Biochemist: The target is the STAS domain of Arabidopsis thaliana probable sulfate transporter 3.5: QYPASEEMLGYIILQLGSPVFFANSTYVRERILRWIRDEPEAIEFLLLDLSGVSTIDMTGMETLLEIQRILGSKNIKMVIINPRFEVLEKMMLSHFVEKIGKEYMFLSIDDAVQAC

The starting minibinder is: SNYVFRAGGLRLRNFGKRDTPANRALEFAARRAARTDSAEELLRSALFAVLFYRVGDPLDRDDVREAIEFVRRKLRGRSPDADAAVERLFALV

This is the structural model for those sequences.
């Protein structure tokens, strides 16, 4: 499934494999930004797969928002996929969803792909 | 991060231009809930509808509560954590 790239840019899916909180937020940010910087092709979307993220705290959520801002300056949209129930609940209660944009959140990669 | 997957050429932009995000999210959540018996998937689907309701999308409150009730019926008695999660969802609507 390789549509022509006439009107579309590609995307990258990155899966996070651990909690995103105070102790590792800088590491998570640096890894994500490095992958984007080193990407040889233009991309329009980063699909951030949170299925491996068991928990998140306020620092972790603020880190994701910072990454979104930096990617936005590069015309890259960050899409959240596969949040676990408790992570999604924390995101809702902390108003992260209003800040990241609910149109950029999906329960699965299939849902995100289907939206195009 | 453990891996990178690339699928060239996908278009993800039509979602917000012709449909409301609430309608899309609810449709995705409903389809997922209809296809699974997983407590995690059912709870995430119900929470997604609650989330859109709470951020001010024009969802019918009774429809959101019925979605939570559907999940409650499928999960009743499976675990105290699931039952508690369902009660938290009702409290938010």
């Amino acid at each position: 499934q390789y549509p022509a790239s006439e009107e579309m840019l590609g995307y990258i899916i990155l899966q996070l494999g651990s909690p995103v909180f105070f102790a590792n937020s800088t590491y998570v940010r640096e890894r994500i930004l490095r992958w984007i910087r080193d990407e040889p092709e233009a991309i329009e979307f980063l699909l951030l797969d949170l299925s491996g993220v068991s928990t998140i705290d306020m620092t972790g959520m603020e880190t994701l928002l910072e990454i979104q801002r930096i990617l936005g300056s590069k015309n890259i949209k960050m899409v959240i996929i596969n949040p676990r129930f408790e992570v999604l609940e924390k995101m809702m209660l902390s108003h992260f969803v209003e800040k990241i944009g609910k149109e950029y959140m999906f329960l699965s990669i299939d849902d995100a792909v289907q939206a195009c | 991060s453990n891996y990178v997957f690339r699928a060239g050429g996908l278009r993800l932009r039509n979602f917000g231009k012709r449909d409301t995000p609430a309608n899309r999210a609810l449709e995705f959540a409903a389809r997922r809930a209809a296809r699974t018996d997983s407590a995690e998937e059912l709870l995430r689907s119900a929470l997604f509808a609650v989330l859109f309701y709470r951020v001010g999308d024009p969802l019918d409150r009774d429809d959101v509560r019925e979605a939570i009730e559907f999940v409650r019926r499928k999960l009743r008695g499976r675990s105290p954590d699931a039952d508690a999660a369902v009660e938290r969802l009702f409290a938010l609507v």

Structural biologist: Every structure and binding outcome here is a computational prediction, not a measurement.

Biochemist: How does binding shift, if at all, with the binder changes p.Phe5Trp, p.Arg24Ala and p.Phe52Tyr?

Structural biologist: Predicted binding hardly shifts. The binder repositions, with Trp5 hydrogen-bonding to target Leu14 and Gln15, and Tyr52 to the backbone of target Lys102. Ala24 gives up only a glancing contact. The new bonds bring no net gain, so the start remains the incumbent.

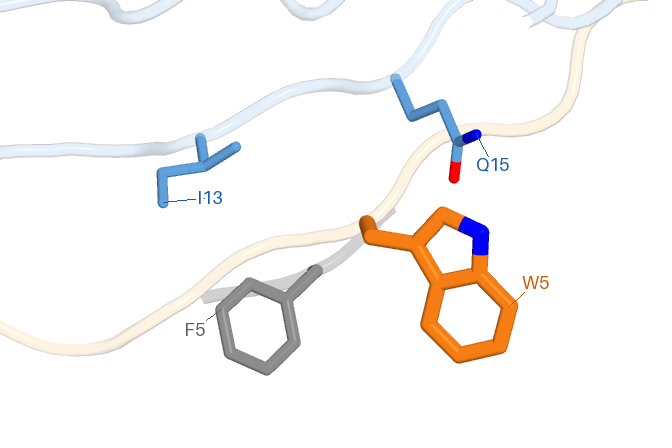
Binder p.Phe5Trp near target Ile13 and Gln15, with the old binder overlaid on the new pose, old side chain gray, new orange and target residues blue. In every panel, a dashed line is a polar contact in that particular model; the discussion ignores those that don't recur across predictions.

Biochemist: Any binding penalty from p.Phe5Leu, p.Arg44Val and p.Phe52Asp?

Structural biologist: Yes, a large predicted penalty. Arg44, in the binder's second helix, hydrogen-bonds to the backbone of target Pro83 and Leu107, which valine cannot do. That may outweigh Asp52's new salt bridge to target Lys102 and Leu5's new packing, though this mutant doesn't separate the changes.

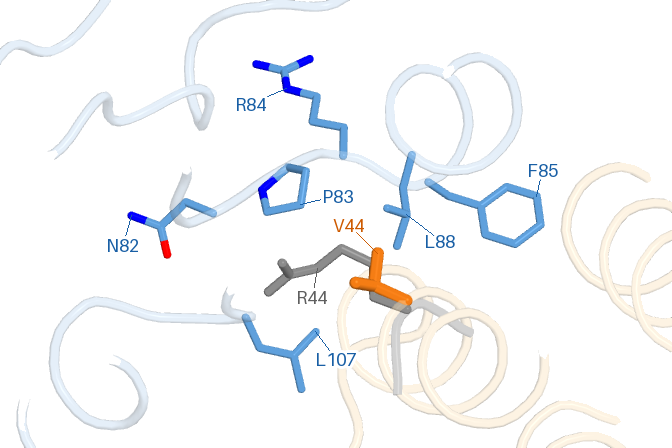
Binder p.Arg44Val among target Pro83, Arg84, Phe85 and Leu107.

Biochemist: Are p.Arg11Val and p.Val55Gly likely to harm binding?

Structural biologist: No, they are predicted to be neutral. Binder position 11, on a strand, has no stable contact either way. Gly55 gives up valine's packing against target Glu98 and Lys102, which therefore seems dispensable. The incumbent stays.

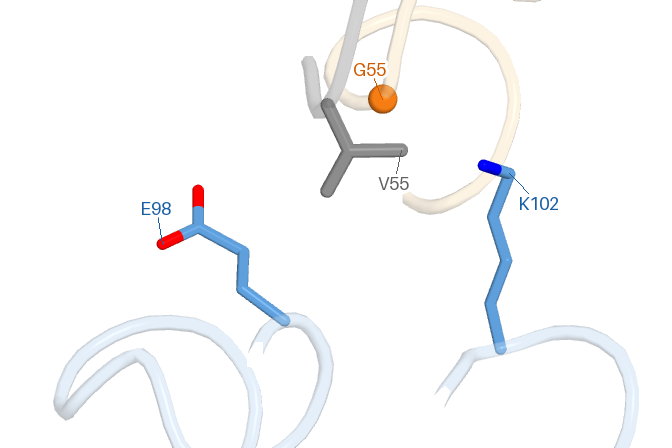
Binder p.Val55Gly beside target Glu98 and Lys102.

Biochemist: What do p.Phe48Tyr and p.Val55Gly do to affinity?

Structural biologist: They raise predicted affinity, and this mutant becomes the incumbent. In the binder's second helix, Phe48 lies against target Met105 and Leu107. Tyrosine rests on Phe106 and Leu107, and its hydroxyl bonds to the Met105 backbone. Since Gly55 brings no gain in the previous mutant, tyrosine is the likelier contributor.

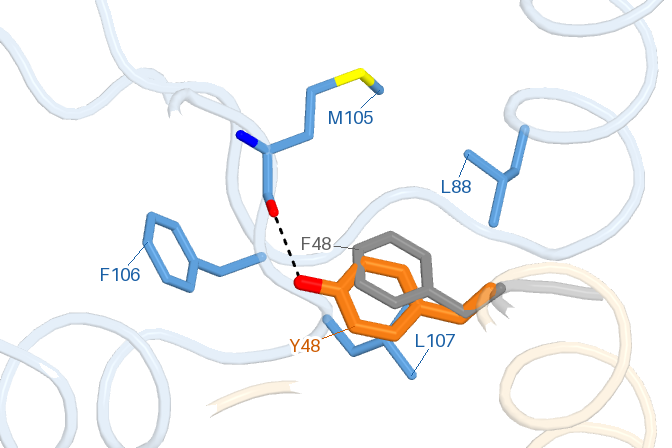
Binder p.Phe48Tyr with target Met105, Phe106 and Leu107.

Biochemist: Should a mutant with p.Glu40Asp and p.Phe52Trp bind worse than the incumbent?

Structural biologist: No, it is expected to bind about the same, and isn't kept. The binder's shorter Asp40 preserves the hydrogen bond to the target's Phe85 backbone and touches Arg84. The larger Trp52 extends from target Lys102 to Glu103, while the binder's first helix loses contacts.

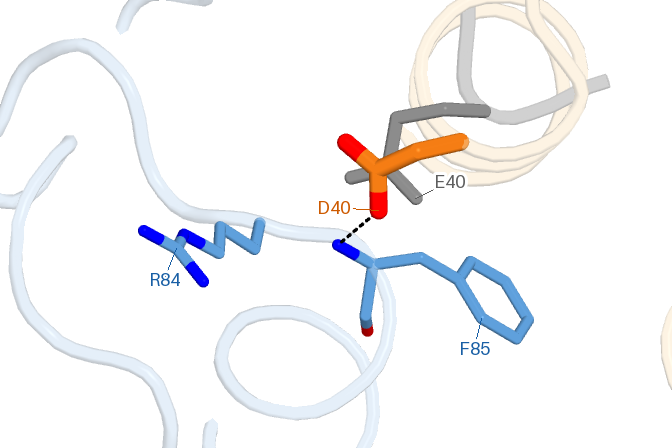
Binder p.Glu40Asp beside target Arg84 and Phe85.

Biochemist: What's the binding outcome of p.Pro21Leu, p.Ala22His and p.Glu40Gln?

Structural biologist: A slight predicted reduction. In the binder's first helix, Leu21 reaches beyond target Ala115 to Glu103 and Phe106, but His22 loses alanine's contact with Glu103. Binder Gln40 adds a hydrogen bond to target Glu86, while binder Arg24 loses one to Ala115. These trades single out no cause.

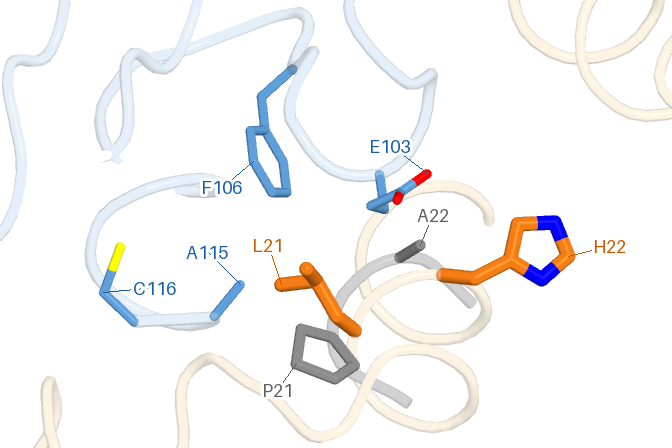
Binder p.Pro21Leu and p.Ala22His near target Glu103, Phe106 and Ala115.

Biochemist: Does binding shift with p.Phe28Arg, p.Glu40Asp and p.Phe52Trp?

Structural biologist: Slightly upward in the predictions, so all three enter the incumbent. In the binder's first helix, Phe28 only leans against target Asp111, Gln114 and Ala115, whereas arginine forms a salt bridge with Asp111 and a hydrogen bond with Gln114. Asp40 and Trp52 repeat their earlier contacts and are neutral as a pair, so arginine appears to make the difference, plausibly through its charge.

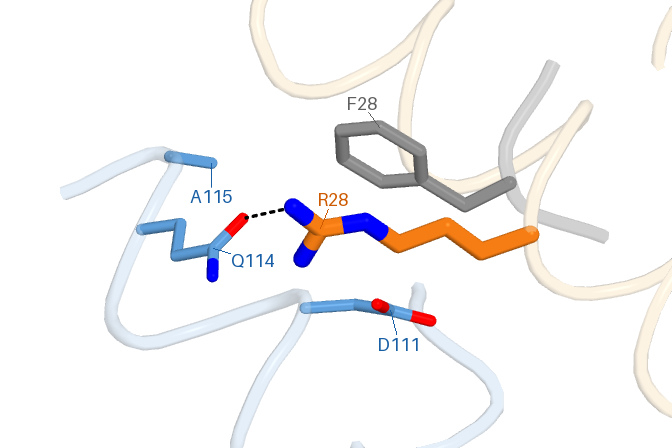
Binder p.Phe28Arg with target Asp111, Gln114 and Ala115.

Biochemist: Is there a penalty for p.Ala25Asn, p.Arg44Phe and p.Leu47Glu?

Structural biologist: Yes, a large computed one, and the pose is too uncertain to read new contacts. In the incumbent, Ala25 has no stable target contact, Arg44 bonds to the target backbone, and Leu47 nestles among target Phe85, Leu88, Glu89 and Met92. Losing those bonds could hurt, as could putting a negative charge on a largely hydrophobic patch beside Glu89.

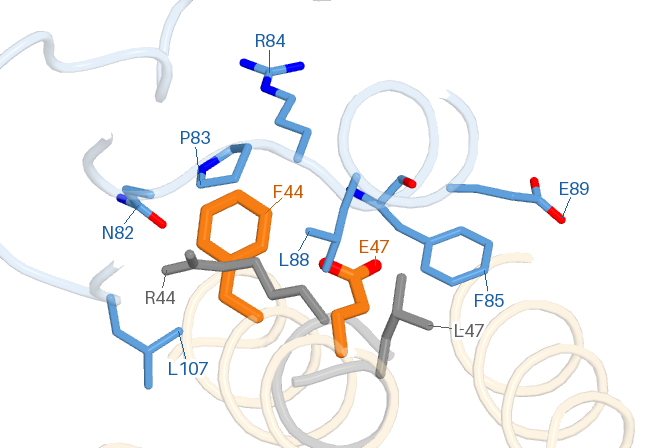
Binder p.Arg44Phe and p.Leu47Glu with target Pro83, Phe85, Leu88, Glu89 and Leu107.

Biochemist: Are p.Tyr3Arg, p.Phe15Ala and p.Leu51Ile likely to be harmful?

Structural biologist: No, they are predicted to help slightly, and all join the incumbent. Binder loop positions 3 and 15 make no lasting contact before or after. Ile51, in the second helix, keeps target Met92 and Val97 and trades Lys102 for Leu88. Its branching may suit that hydrophobic surface, but its effect isn't isolated.

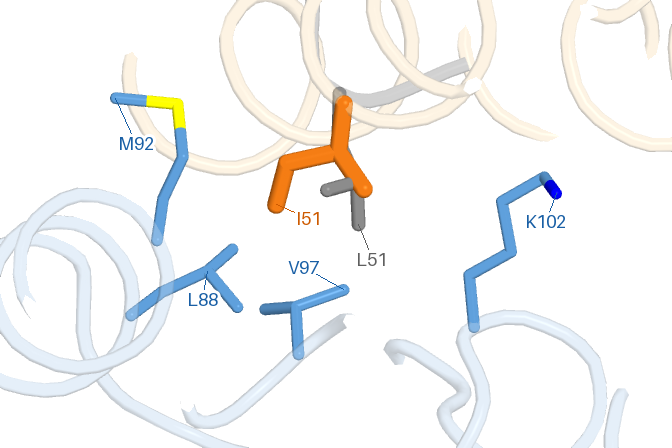
Binder p.Leu51Ile among target Leu88, Met92, Val97 and Lys102.

Biochemist: What happens to affinity with p.Glu41Asp, p.Tyr48Leu and p.Ala49Val?

Structural biologist: Modelled affinity holds steady, and the incumbent stands. Binder positions 41 and 49 don't engage the target. Leu48 retains only target Leu107, losing the bond to Met105. That bond therefore looks inessential in this background, despite the earlier gain with tyrosine.

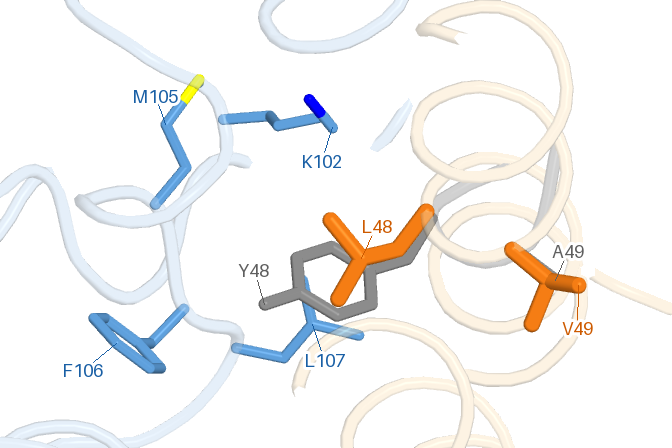
Binder p.Tyr48Leu and p.Ala49Val near target Met105, Phe106 and Leu107.

Biochemist: Should we expect weaker binding than the incumbent's from p.Arg32Val and p.Ser45Met?

Structural biologist: Yes, slightly weaker binding is predicted. Arg32, in the binder's first helix, touches target Leu107, hydrogen-bonds to Ser108 and pairs with Asp111. The short, uncharged valine loses all of this, probably explaining the cost, since binder residue 45 merely grazes Leu107 either way.

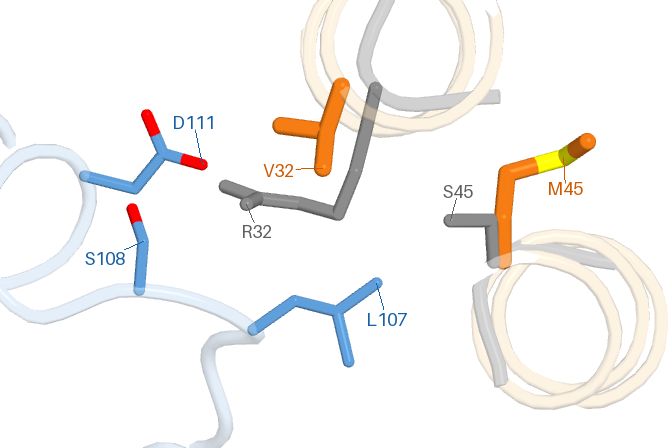
Binder p.Arg32Val and p.Ser45Met with target Leu107, Ser108 and Asp111.

Biochemist: What's the outcome of p.Asp40Glu and p.Leu42Ala?

Structural biologist: No meaningful shift in computed binding, so neither is kept. Either acid at binder position 40 reaches the backbone of target Phe85, suggesting some latitude in length. Binder residue 42 has no regular partner on the target in either form.

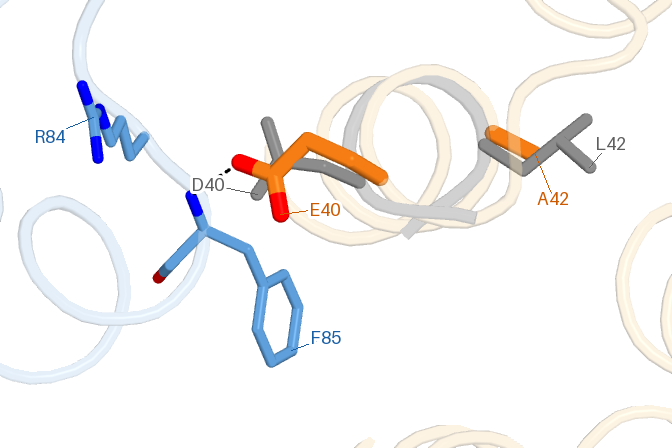
Binder p.Asp40Glu and p.Leu42Ala with target Arg84 and Phe85.

Biochemist: Which way, if any, does binding move with p.Leu43Phe and p.Arg44Met?

Structural biologist: Downward, by prediction. Binder Phe43 meets target Phe85 as leucine does. Met44 still lies against target Phe85 and Leu107 but cannot supply arginine's hydrogen bonds, and binder Arg32 loses its salt bridge. I infer that a long hydrophobic side chain is not enough at 44, though Phe43 may contribute.

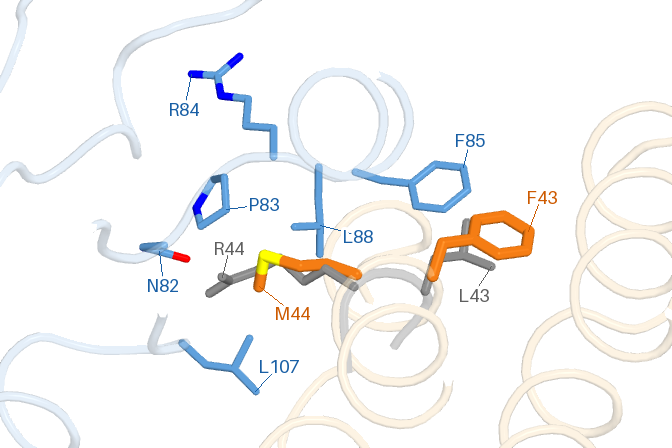
Binder p.Arg44Met and p.Leu43Phe among target Pro83, Phe85 and Leu107.

Biochemist: Any cost to binding from p.Arg11Val and p.Tyr48Gln?

Structural biologist: None is predicted, and no bonus either, so they aren't kept. Binder Val11 stays off the interface. Gln48, like leucine, holds only target Leu107, again suggesting that tyrosine's bond to Met105 is optional.

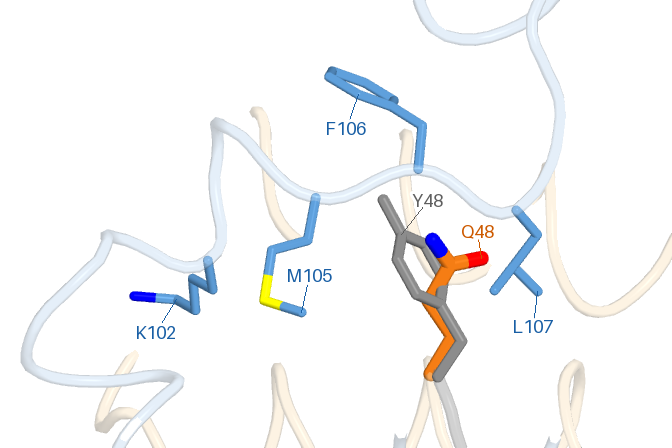
Binder p.Tyr48Gln near target Met105, Phe106 and Leu107.

Biochemist: Are p.Arg44His and p.Asp57Tyr likely to harm binding?

Structural biologist: Yes, the predicted harm is large. Binder His44 touches target Pro83 and Leu107 without arginine's bonds to their backbone, perhaps for lack of reach. In a binder loop, Tyr57 forfeits aspartate's salt bridge to target Lys102. Either loss could matter, and the incumbent stays.

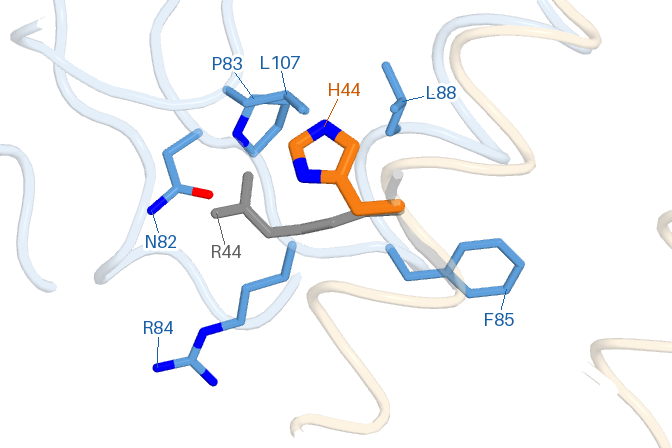
Binder p.Arg44His among target Asn82, Pro83, Leu88 and Leu107.

Biochemist: Which design comes out best overall?

Structural biologist: The one carrying p.Tyr3Arg, p.Phe15Ala, p.Phe28Arg, p.Glu40Asp, p.Phe48Tyr, p.Leu51Ile, p.Phe52Trp and p.Val55Gly. It is predicted to bind far better than the start, with a confidently modelled interface: SNRVFRAGGLRLRNAGKRDTPANRALERAARRAARTDSADELLRSALYAVIWYRGGDPLDRDDVREAIEFVRRKLRGRSPDADAAVERLFALV

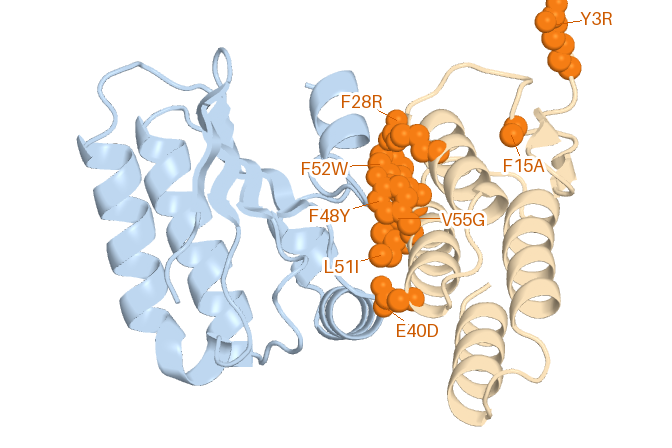
The final complex, with target pale blue, binder pale orange and side chains that differ from the start as orange spheres.

Biochemist: What does this target want from a binder?

Structural biologist: The predictions favor a helix presenting Arg44 to the backbone of target Pro83 and Leu107, with hydrophobic binder residues at 43, 47 and 51 covering target Phe85, Leu88, Met92 and Val97. Around these, they favor binder arginines at 28 and 32 near target Asp111. Either acid serves at binder position 40, and tyrosine appears preferable to phenylalanine at 48, although leucine and glutamine are tolerated. Above all, they argue against replacing Arg44, since every mutant that does so fares worse, albeit always alongside other changes. On thinner evidence, they disfavor removing Arg32 or putting a negative charge at 47.